The surface this binder covered belonged to a DUF732 domain-containing protein from Streptomyces. It was a largely helical, polar patch, bordered by loops and rich in arginine and asparagine.

Target: MSTIPSPDAGQTKTLTDALSTIKPELAEDEQRAVNRARNVCKDVQDGKDEATVTTNAVERFSGGSAGELTEAQGAEIVKAVKSAFCA

Starting minibinder, 91 residues: MKELIKEFKKLLKNADPNDVIFIIEQMMDLIKDGVPADKAEKRLMRLVRTLEPKQQKLFRKFVKAFVKEYKKMAPKELEKVMEKLYKEVQQ

All structures and outcomes here were computed, and none was confirmed by experiment. Each round edited the working design, meaning the best one so far.

## Round 1: Arg46Lys, Leu51Trp

Binder Arg46 formed a salt bridge with target Glu59, and Leu51 grazed target Arg60. The edits were predicted to render the binder about equally potent, and were not kept. Lys46 lost the bridge, Trp51 lay against target Lys42, and the binder shifted, so gains may have offset losses.

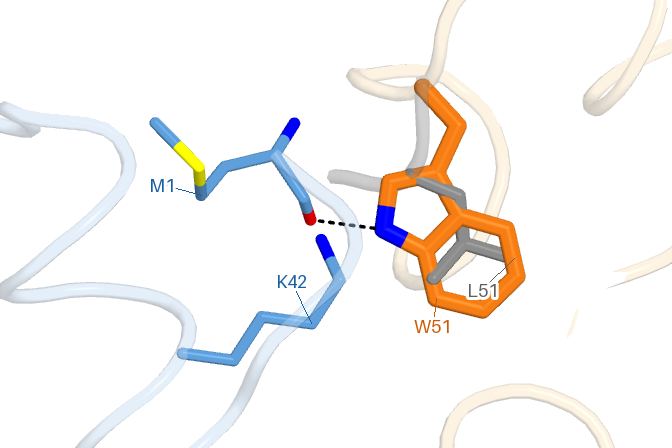
Leu51Trp near target Met1 and Lys42, with the old binder laid onto the new pose (old side chain gray, new orange, target residues blue). Only one of the repeated predictions is pictured each time, with dashes for its possible hydrogen bonds; the text follows the consensus of the predictions, so the two can differ.

## Round 2: Ile21Leu, Glu25Tyr

Binder Ile21 brushed target Asn35, while Glu25 packed and paired with target Arg32. According to the prediction, the edits made the binder no better or worse at holding the target, and they were dropped. Tyr25 kept the packing, and new salt bridges to target Lys42 perhaps compensated for lost charge pairing.

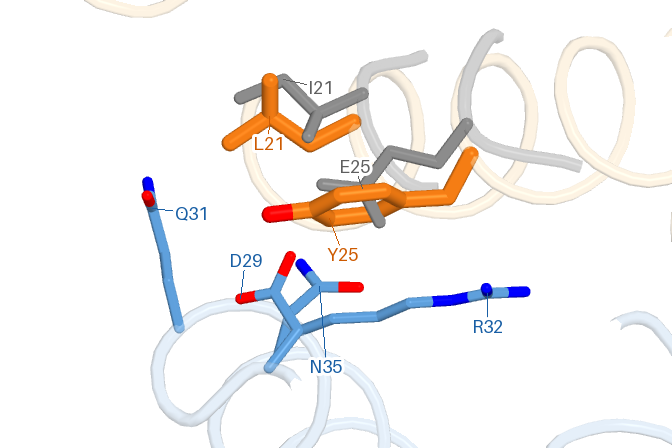
Glu25Tyr and Ile21Leu beside target Asp29, Gln31, Arg32 and Asn35.

## Round 3: Asp33Lys, Thr50Ser

Binder Asp33 scarcely reached target Gly64; Thr50 rested on target Asn56 and hydrogen-bonded to Arg60. The edits were predicted to leave a far poorer binder and were discarded. No reliable placement emerged. Serine lacks threonine's methyl group, so lost packing was one possible cause.

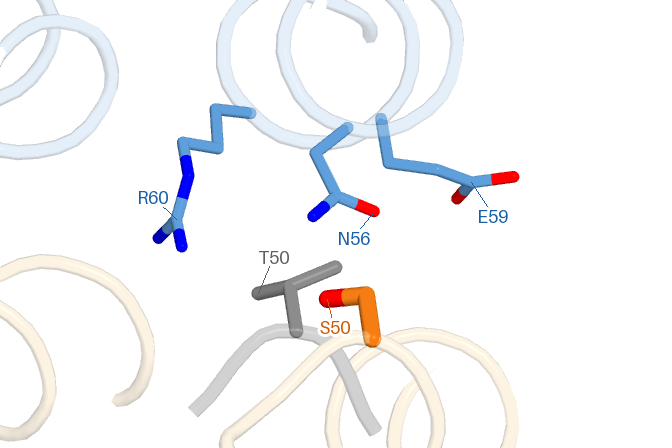
Thr50Ser beside target Asn56, Glu59 and Arg60.

## Round 4: Asn18Ser, Phe22Lys, Arg46Gly

Binder Asn18 skimmed target Asn35 and Arg38, Phe22 lay against target Arg36 and Arg60, and Arg46 paired with target Glu59. The modelled interaction suffered greatly, and the edits were rejected. The geometry was uncertain, but lysine among arginines could be repelled, and glycine could loosen the binder's third helix.

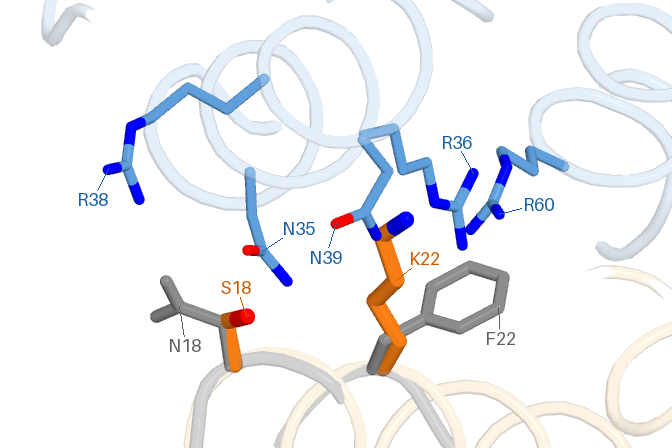
Phe22Lys and Asn18Ser, laid onto the earlier pose, near target Asn35, Arg36, Arg38 and Arg60.

## Round 5: Asp29Ala, Arg43Trp

Binder Asp29 bridged target Arg32 and Arg36. Binder Arg43 paired with target Glu59 and hydrogen-bonded to the backbone there and at Ser62. The edits rendered the binder far less potent in the prediction and were dropped. The complex could not be modelled confidently, plausibly because complementary charges had vanished from both contacting helices.

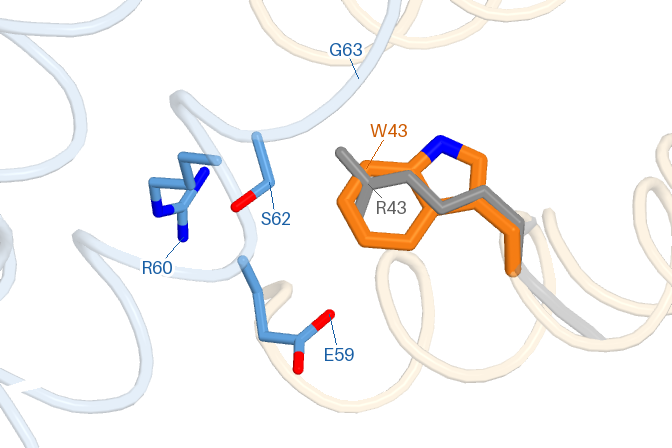
Arg43Trp, laid onto the earlier pose, near target Glu59, Arg60, Ser62 and Gly63.

## Round 6: Ile21Ser, Asp33Tyr

Binder Ile21 and Asp33 only brushed target Asn35 and Gly64, respectively. By the prediction, the variant held the target about as well, so the working design stood. Tyr33 settled against target Gly64 and Ser65, which suggested that extra packing on this loop counted for little.

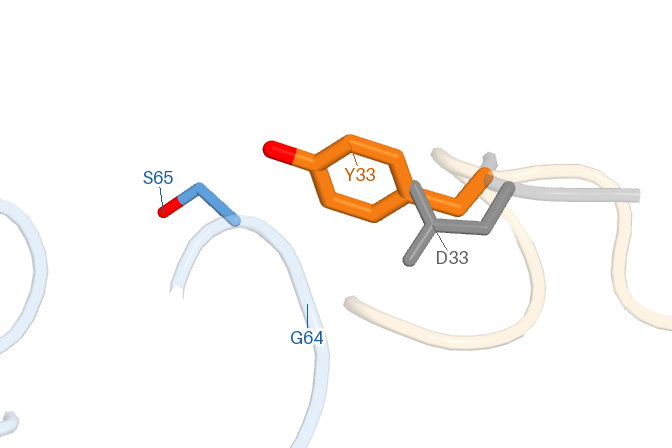
Asp33Tyr beside target Gly64 and Ser65.

## Round 7: Phe22Ala, Arg43Met

Binder Phe22 leaned on target Arg36 and Arg60, and Arg43 engaged target Glu59 and Ser62. The edits were predicted to leave binding essentially unchanged and were not adopted. Both new residues made only glancing contact; gains elsewhere, including a salt bridge from binder Glu52 to target Lys48, may have compensated.

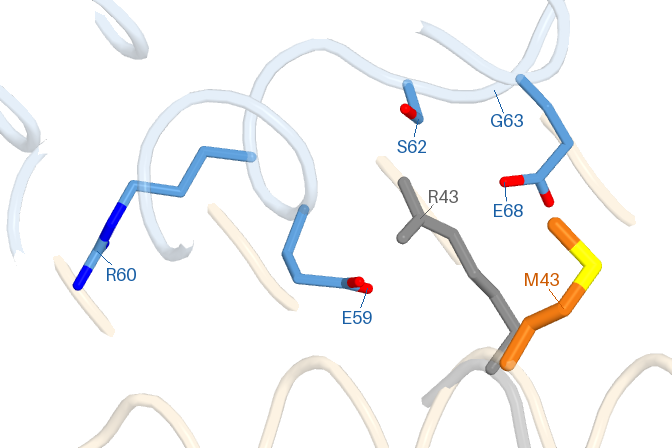
Arg43Met near target Glu59, Ser62 and Glu68.

## Round 8: Leu51Met, Glu52Gln

Binder Leu51 grazed target Arg60, while Glu52 paired with target Lys42 but sat near the like-charged Asp46. The computed interaction was largely unaffected, and the working design stayed. Gln52 hydrogen-bonded to target Asp46, so giving up both an attraction and a repulsion was probably an even trade.

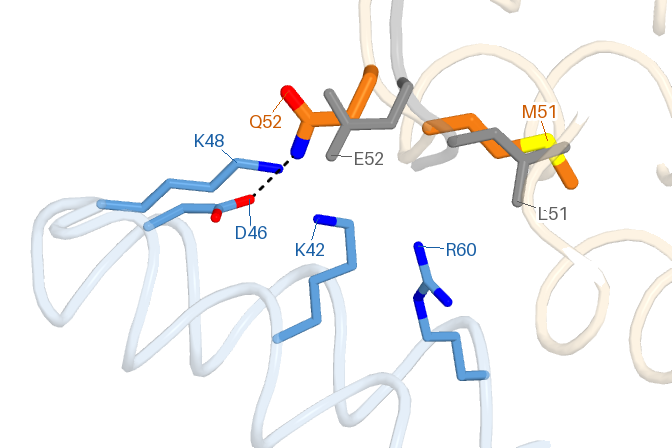
Glu52Gln and Leu51Met near target Lys42, Asp46, Lys48 and Arg60.

## Round 9: Ile21Val, Glu25Leu, Leu51Phe

Binder Glu25 paired with target Arg32, while Ile21 and Leu51 lightly touched target Asn35 and Arg60, respectively. Predicted potency fell, and the edits were set aside. The new contacts were uncertain, although leucine could offer the arginine neither glutamate's charge nor tyrosine's aromatic face.

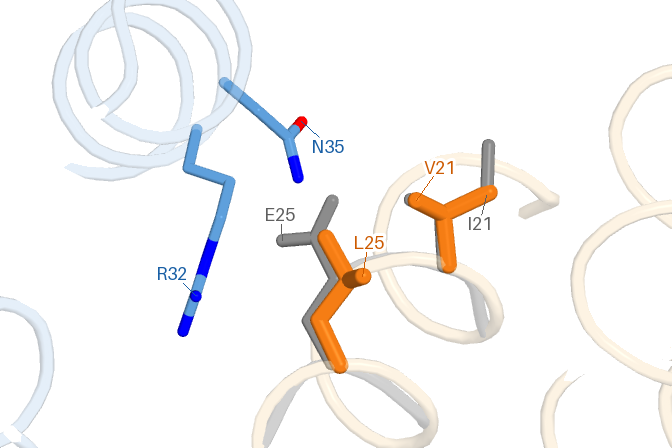
Glu25Leu and Ile21Val, laid onto the earlier pose, near target Arg32 and Asn35.

## Round 10: Phe22Ile, Lys32Glu, Arg43Lys

Binder Phe22 rested on target Arg36 and Arg60, binder Lys32 had no steady partner, and Arg43 engaged target Glu59 and Ser62. According to the prediction, the edits made the binder far better at holding the target, and this became the working design.

Ile22 kept the arginine contacts and added target Asn39, while Lys43 still held target Glu59. Binder Asp16 and Asp19 replaced Glu52 as salt-bridge partners of target Lys42. Binder Glu32 had no steady contact, but its charge may have suited this basic surface. Fit and charge could both have helped; no edit was tested alone.

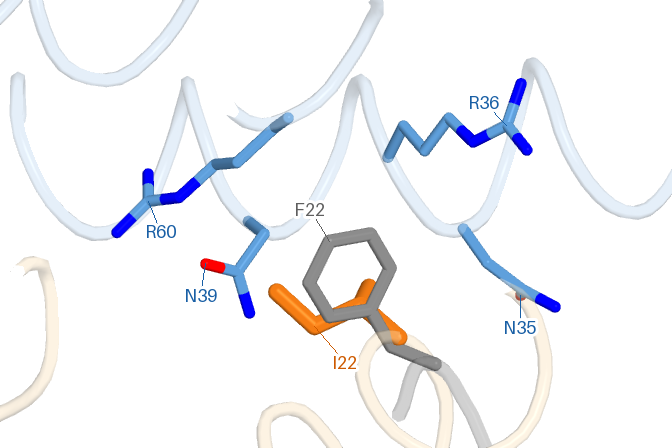
Phe22Ile among target Asn35, Arg36, Asn39 and Arg60.

## Round 11: Glu25Gln, Glu32Val

Binder Glu25 now lay against target Arg32 and hydrogen-bonded to Asn35; binder Glu32 lacked a steady partner. Against the new working design, the edits were predicted to leave a poorer binder and were dropped. Gln25 hydrogen-bonded to target Arg36 instead, and binder Ile22 lost target Arg60. Removing negative charge probably weakened the attraction.

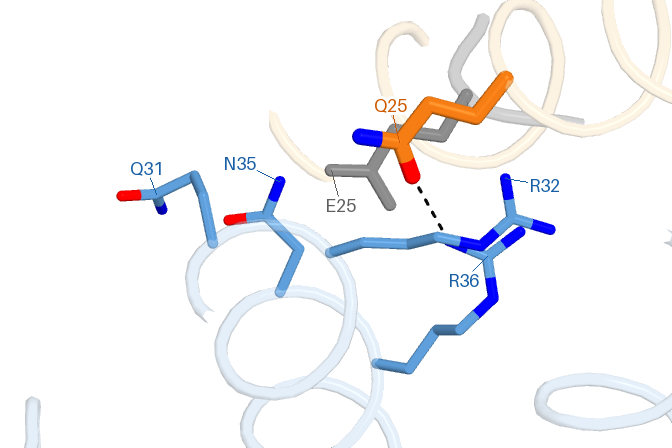
Glu25Gln near target Gln31, Arg32, Asn35 and Arg36.

## Round 12: Ile22Ala, Arg46Met

Binder Ile22 nestled among target Arg36, Asn39 and Arg60, and Arg46 packed and paired with target Glu59. The predicted interaction suffered badly, so neither edit was kept. Ala22 hardly reached the target, Met46 kept only the packing, and binder Asp19 lost its polar contacts. Alanine had been tolerated in round 7, so its cost, if any, probably depended on the surrounding design.

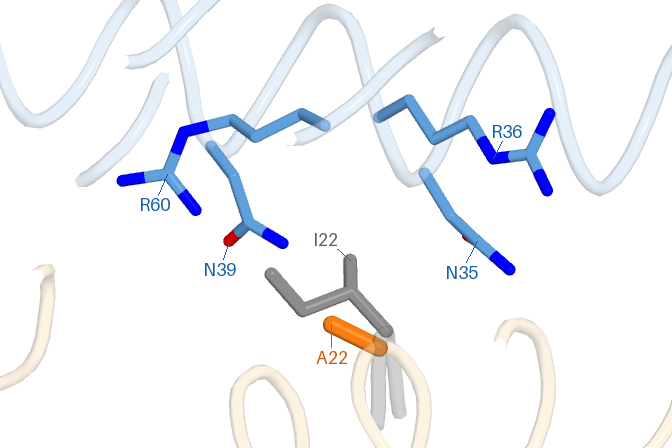
Ile22Ala among target Asn35, Arg36, Asn39 and Arg60.

## Round 13: Asp19Ser, Glu32Gly

Binder Asp19 hydrogen-bonded to target Asn39 and paired with Lys42, while binder Glu32 had no steady contact. The variant was predicted to be about equally potent and was not adopted. Salt bridges to target Lys42 disappeared, but binder Asn18 and Lys43 gained hydrogen bonds to target Asn39 and Ser62, perhaps compensating. Net charge alone therefore seemed insufficient to explain round 11.

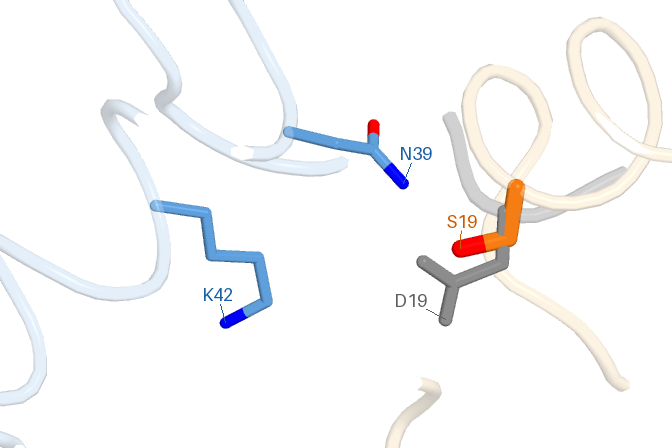
Asp19Ser beside target Asn39 and Lys42.

## Round 14: Asp19Pro, Leu47Ile, Glu52Arg

Binder Asp19 engaged target Asn39 and Lys42, Leu47 rested on target Glu59 and Arg60, and Glu52 paired with target Lys48 near Asp46. The prediction had the variant holding the target less well, and it was discarded. Arg52 paired with target Asp46 but approached the like-charged Lys42, and Pro19 made little contact. Binder Ile47 and Ile22 both lacked packing against target Arg60, a plausible source of the loss.

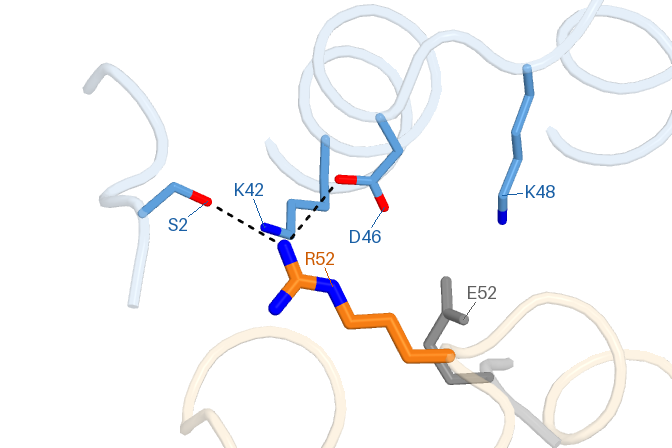
Glu52Arg near target Ser2, Lys42, Asp46 and Lys48.

## Round 15: Asp33Lys, Tyr86Arg

Binder Asp33 grazed target Gly64, and Tyr86 hydrogen-bonded to target Asn35. The edits were predicted to leave a better binder, and both entered the working design. Lys33 lay against target Gly64, and binder Lys43 gained a hydrogen bond to target Ser62. A closer hold on that loop may have outweighed placing Arg86 near target Arg32. In hindsight, Thr50Ser became the likelier culprit in round 3, although the background differed.

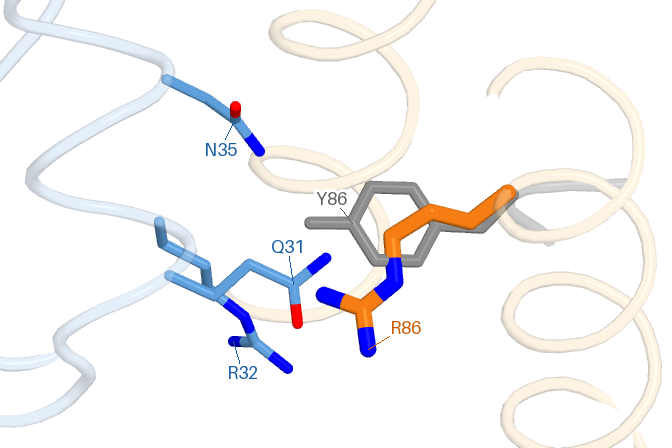
Tyr86Arg near target Gln31, Arg32 and Asn35.

## Round 16: Ile21Leu, Asp29Glu, Arg46Lys

Binder Ile21 rested on target Asn35, Asp29 bridged target Arg32 and Arg36, and Arg46 paired with target Glu59. The modelled interaction suffered severely, and the edits were rejected. No dependable arrangement emerged. Leu21 and Lys46 had been tolerated earlier, so suspicion fell on Glu29, perhaps too long for its site.

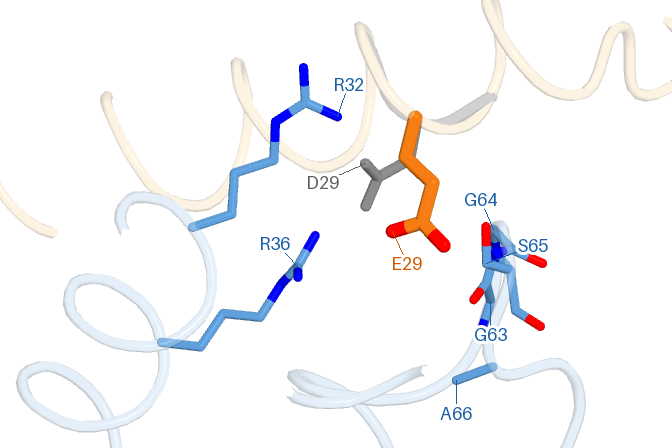
Asp29Glu, laid onto the earlier pose, near target Arg32, Arg36 and Gly63 to Ala66.

## Round 17: Glu25Val, Asp29Thr, Arg86Glu

Binder Glu25 touched target Arg32 and Asn35, Asp29 paired with target Arg32 and Arg36, and Arg86 sat near target Arg32. The edits were predicted to render the binder far less potent and were dropped. Its placement was unresolved, but an acid at position 86 apparently could not replace those removed from the second helix.

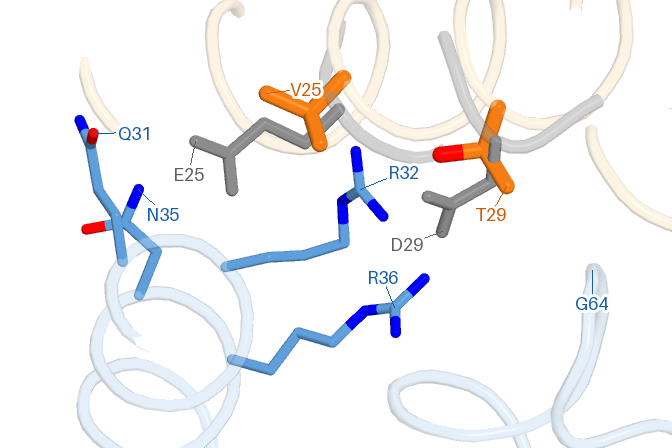
Glu25Val and Asp29Thr near target Arg32, Asn35, Arg36 and Gly64.

## Round 18: Asp16Ser, Gln26His, Leu47Trp

Binder Asp16 paired with target Lys42, Gln26 hydrogen-bonded to the backbone of target Ser62, and Leu47 lay against target Glu59 and Arg60. According to the prediction, the variant was far worse at holding the target, and it was discarded. Without trustworthy contacts, crowding by tryptophan and lost polar pairing remained conjectures.

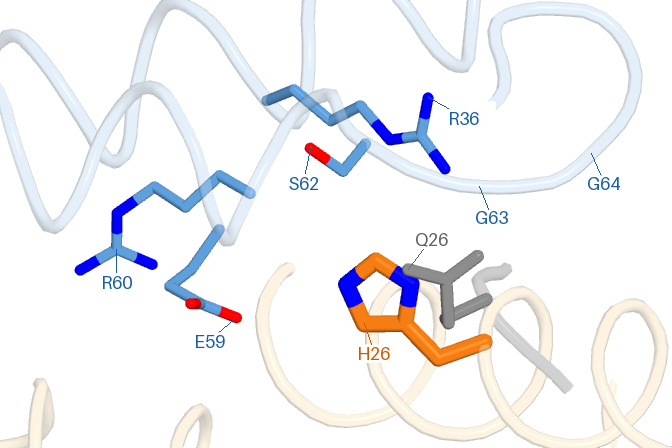
Gln26His near target Arg36, Glu59, Arg60 and Ser62.

## Round 19: Asp19Gln, Glu25Thr, Leu47His

Binder Asp19 engaged target Asn39 and Lys42, Glu25 met target Arg32 and Asn35, and Leu47 covered target Glu59 and Arg60. The edits were predicted to leave a much poorer binder and were not kept. The binding mode was unclear; losing acids together with leucine's nonpolar packing may have been too much.

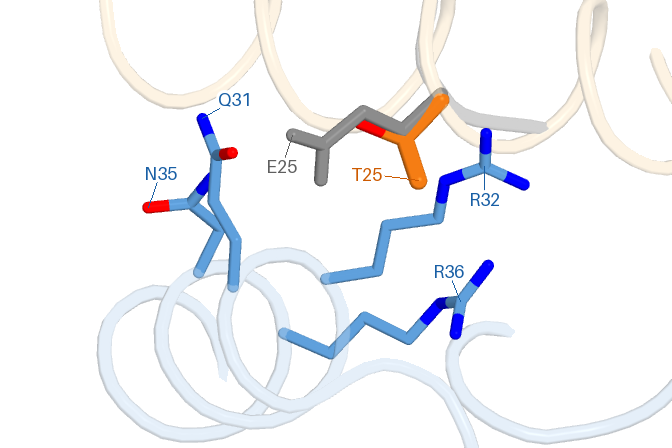
Glu25Thr, laid onto the earlier pose, near target Gln31, Arg32, Asn35 and Arg36.

## What the target asked for

The best design came from round 15. It carried Phe22Ile, Lys32Glu, Asp33Lys, Arg43Lys and Tyr86Arg, had a confidently modelled interface, and was predicted to bind far better than the start.

Final design: MKELIKEFKKLLKNADPNDVIIIIEQMMDLIEKGVPADKAEKKLMRLVRTLEPKQQKLFRKFVKAFVKEYKKMAPKELEKVMEKLRKEVQQ

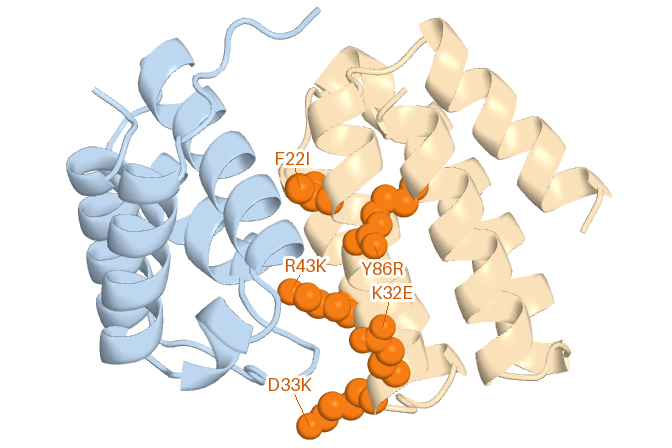
The final complex, with the target pale blue, the binder pale orange and side chains that differ from the start as orange spheres.

The predictions favored acids in and beside the binder's second helix. In the final model, binder Asp29 paired with target Arg32 and Arg36, Glu32 with target Arg32, and the more dispensable Asp16 and Asp19 with target Lys42, while Glu25 lay against target Arg32 and Asn35. They also favored medium-sized nonpolar side chains, binder Ile22 and Leu47, around target Arg60, with Thr50 alongside. Basic residues suited the other edge, where binder Lys43 and Arg46 met target Glu59 and Lys33 reached target Gly64.

Because edits always came in groups, these preferences remained inferences. Still, every variant that altered binder Asp29, Leu47 or Thr50 was predicted to bind worse, as was every replacement of Glu25 except tyrosine. The predictions therefore favored preserving those side chains in both shape and charge, and avoiding a positive charge at binder position 22, among the target's arginines.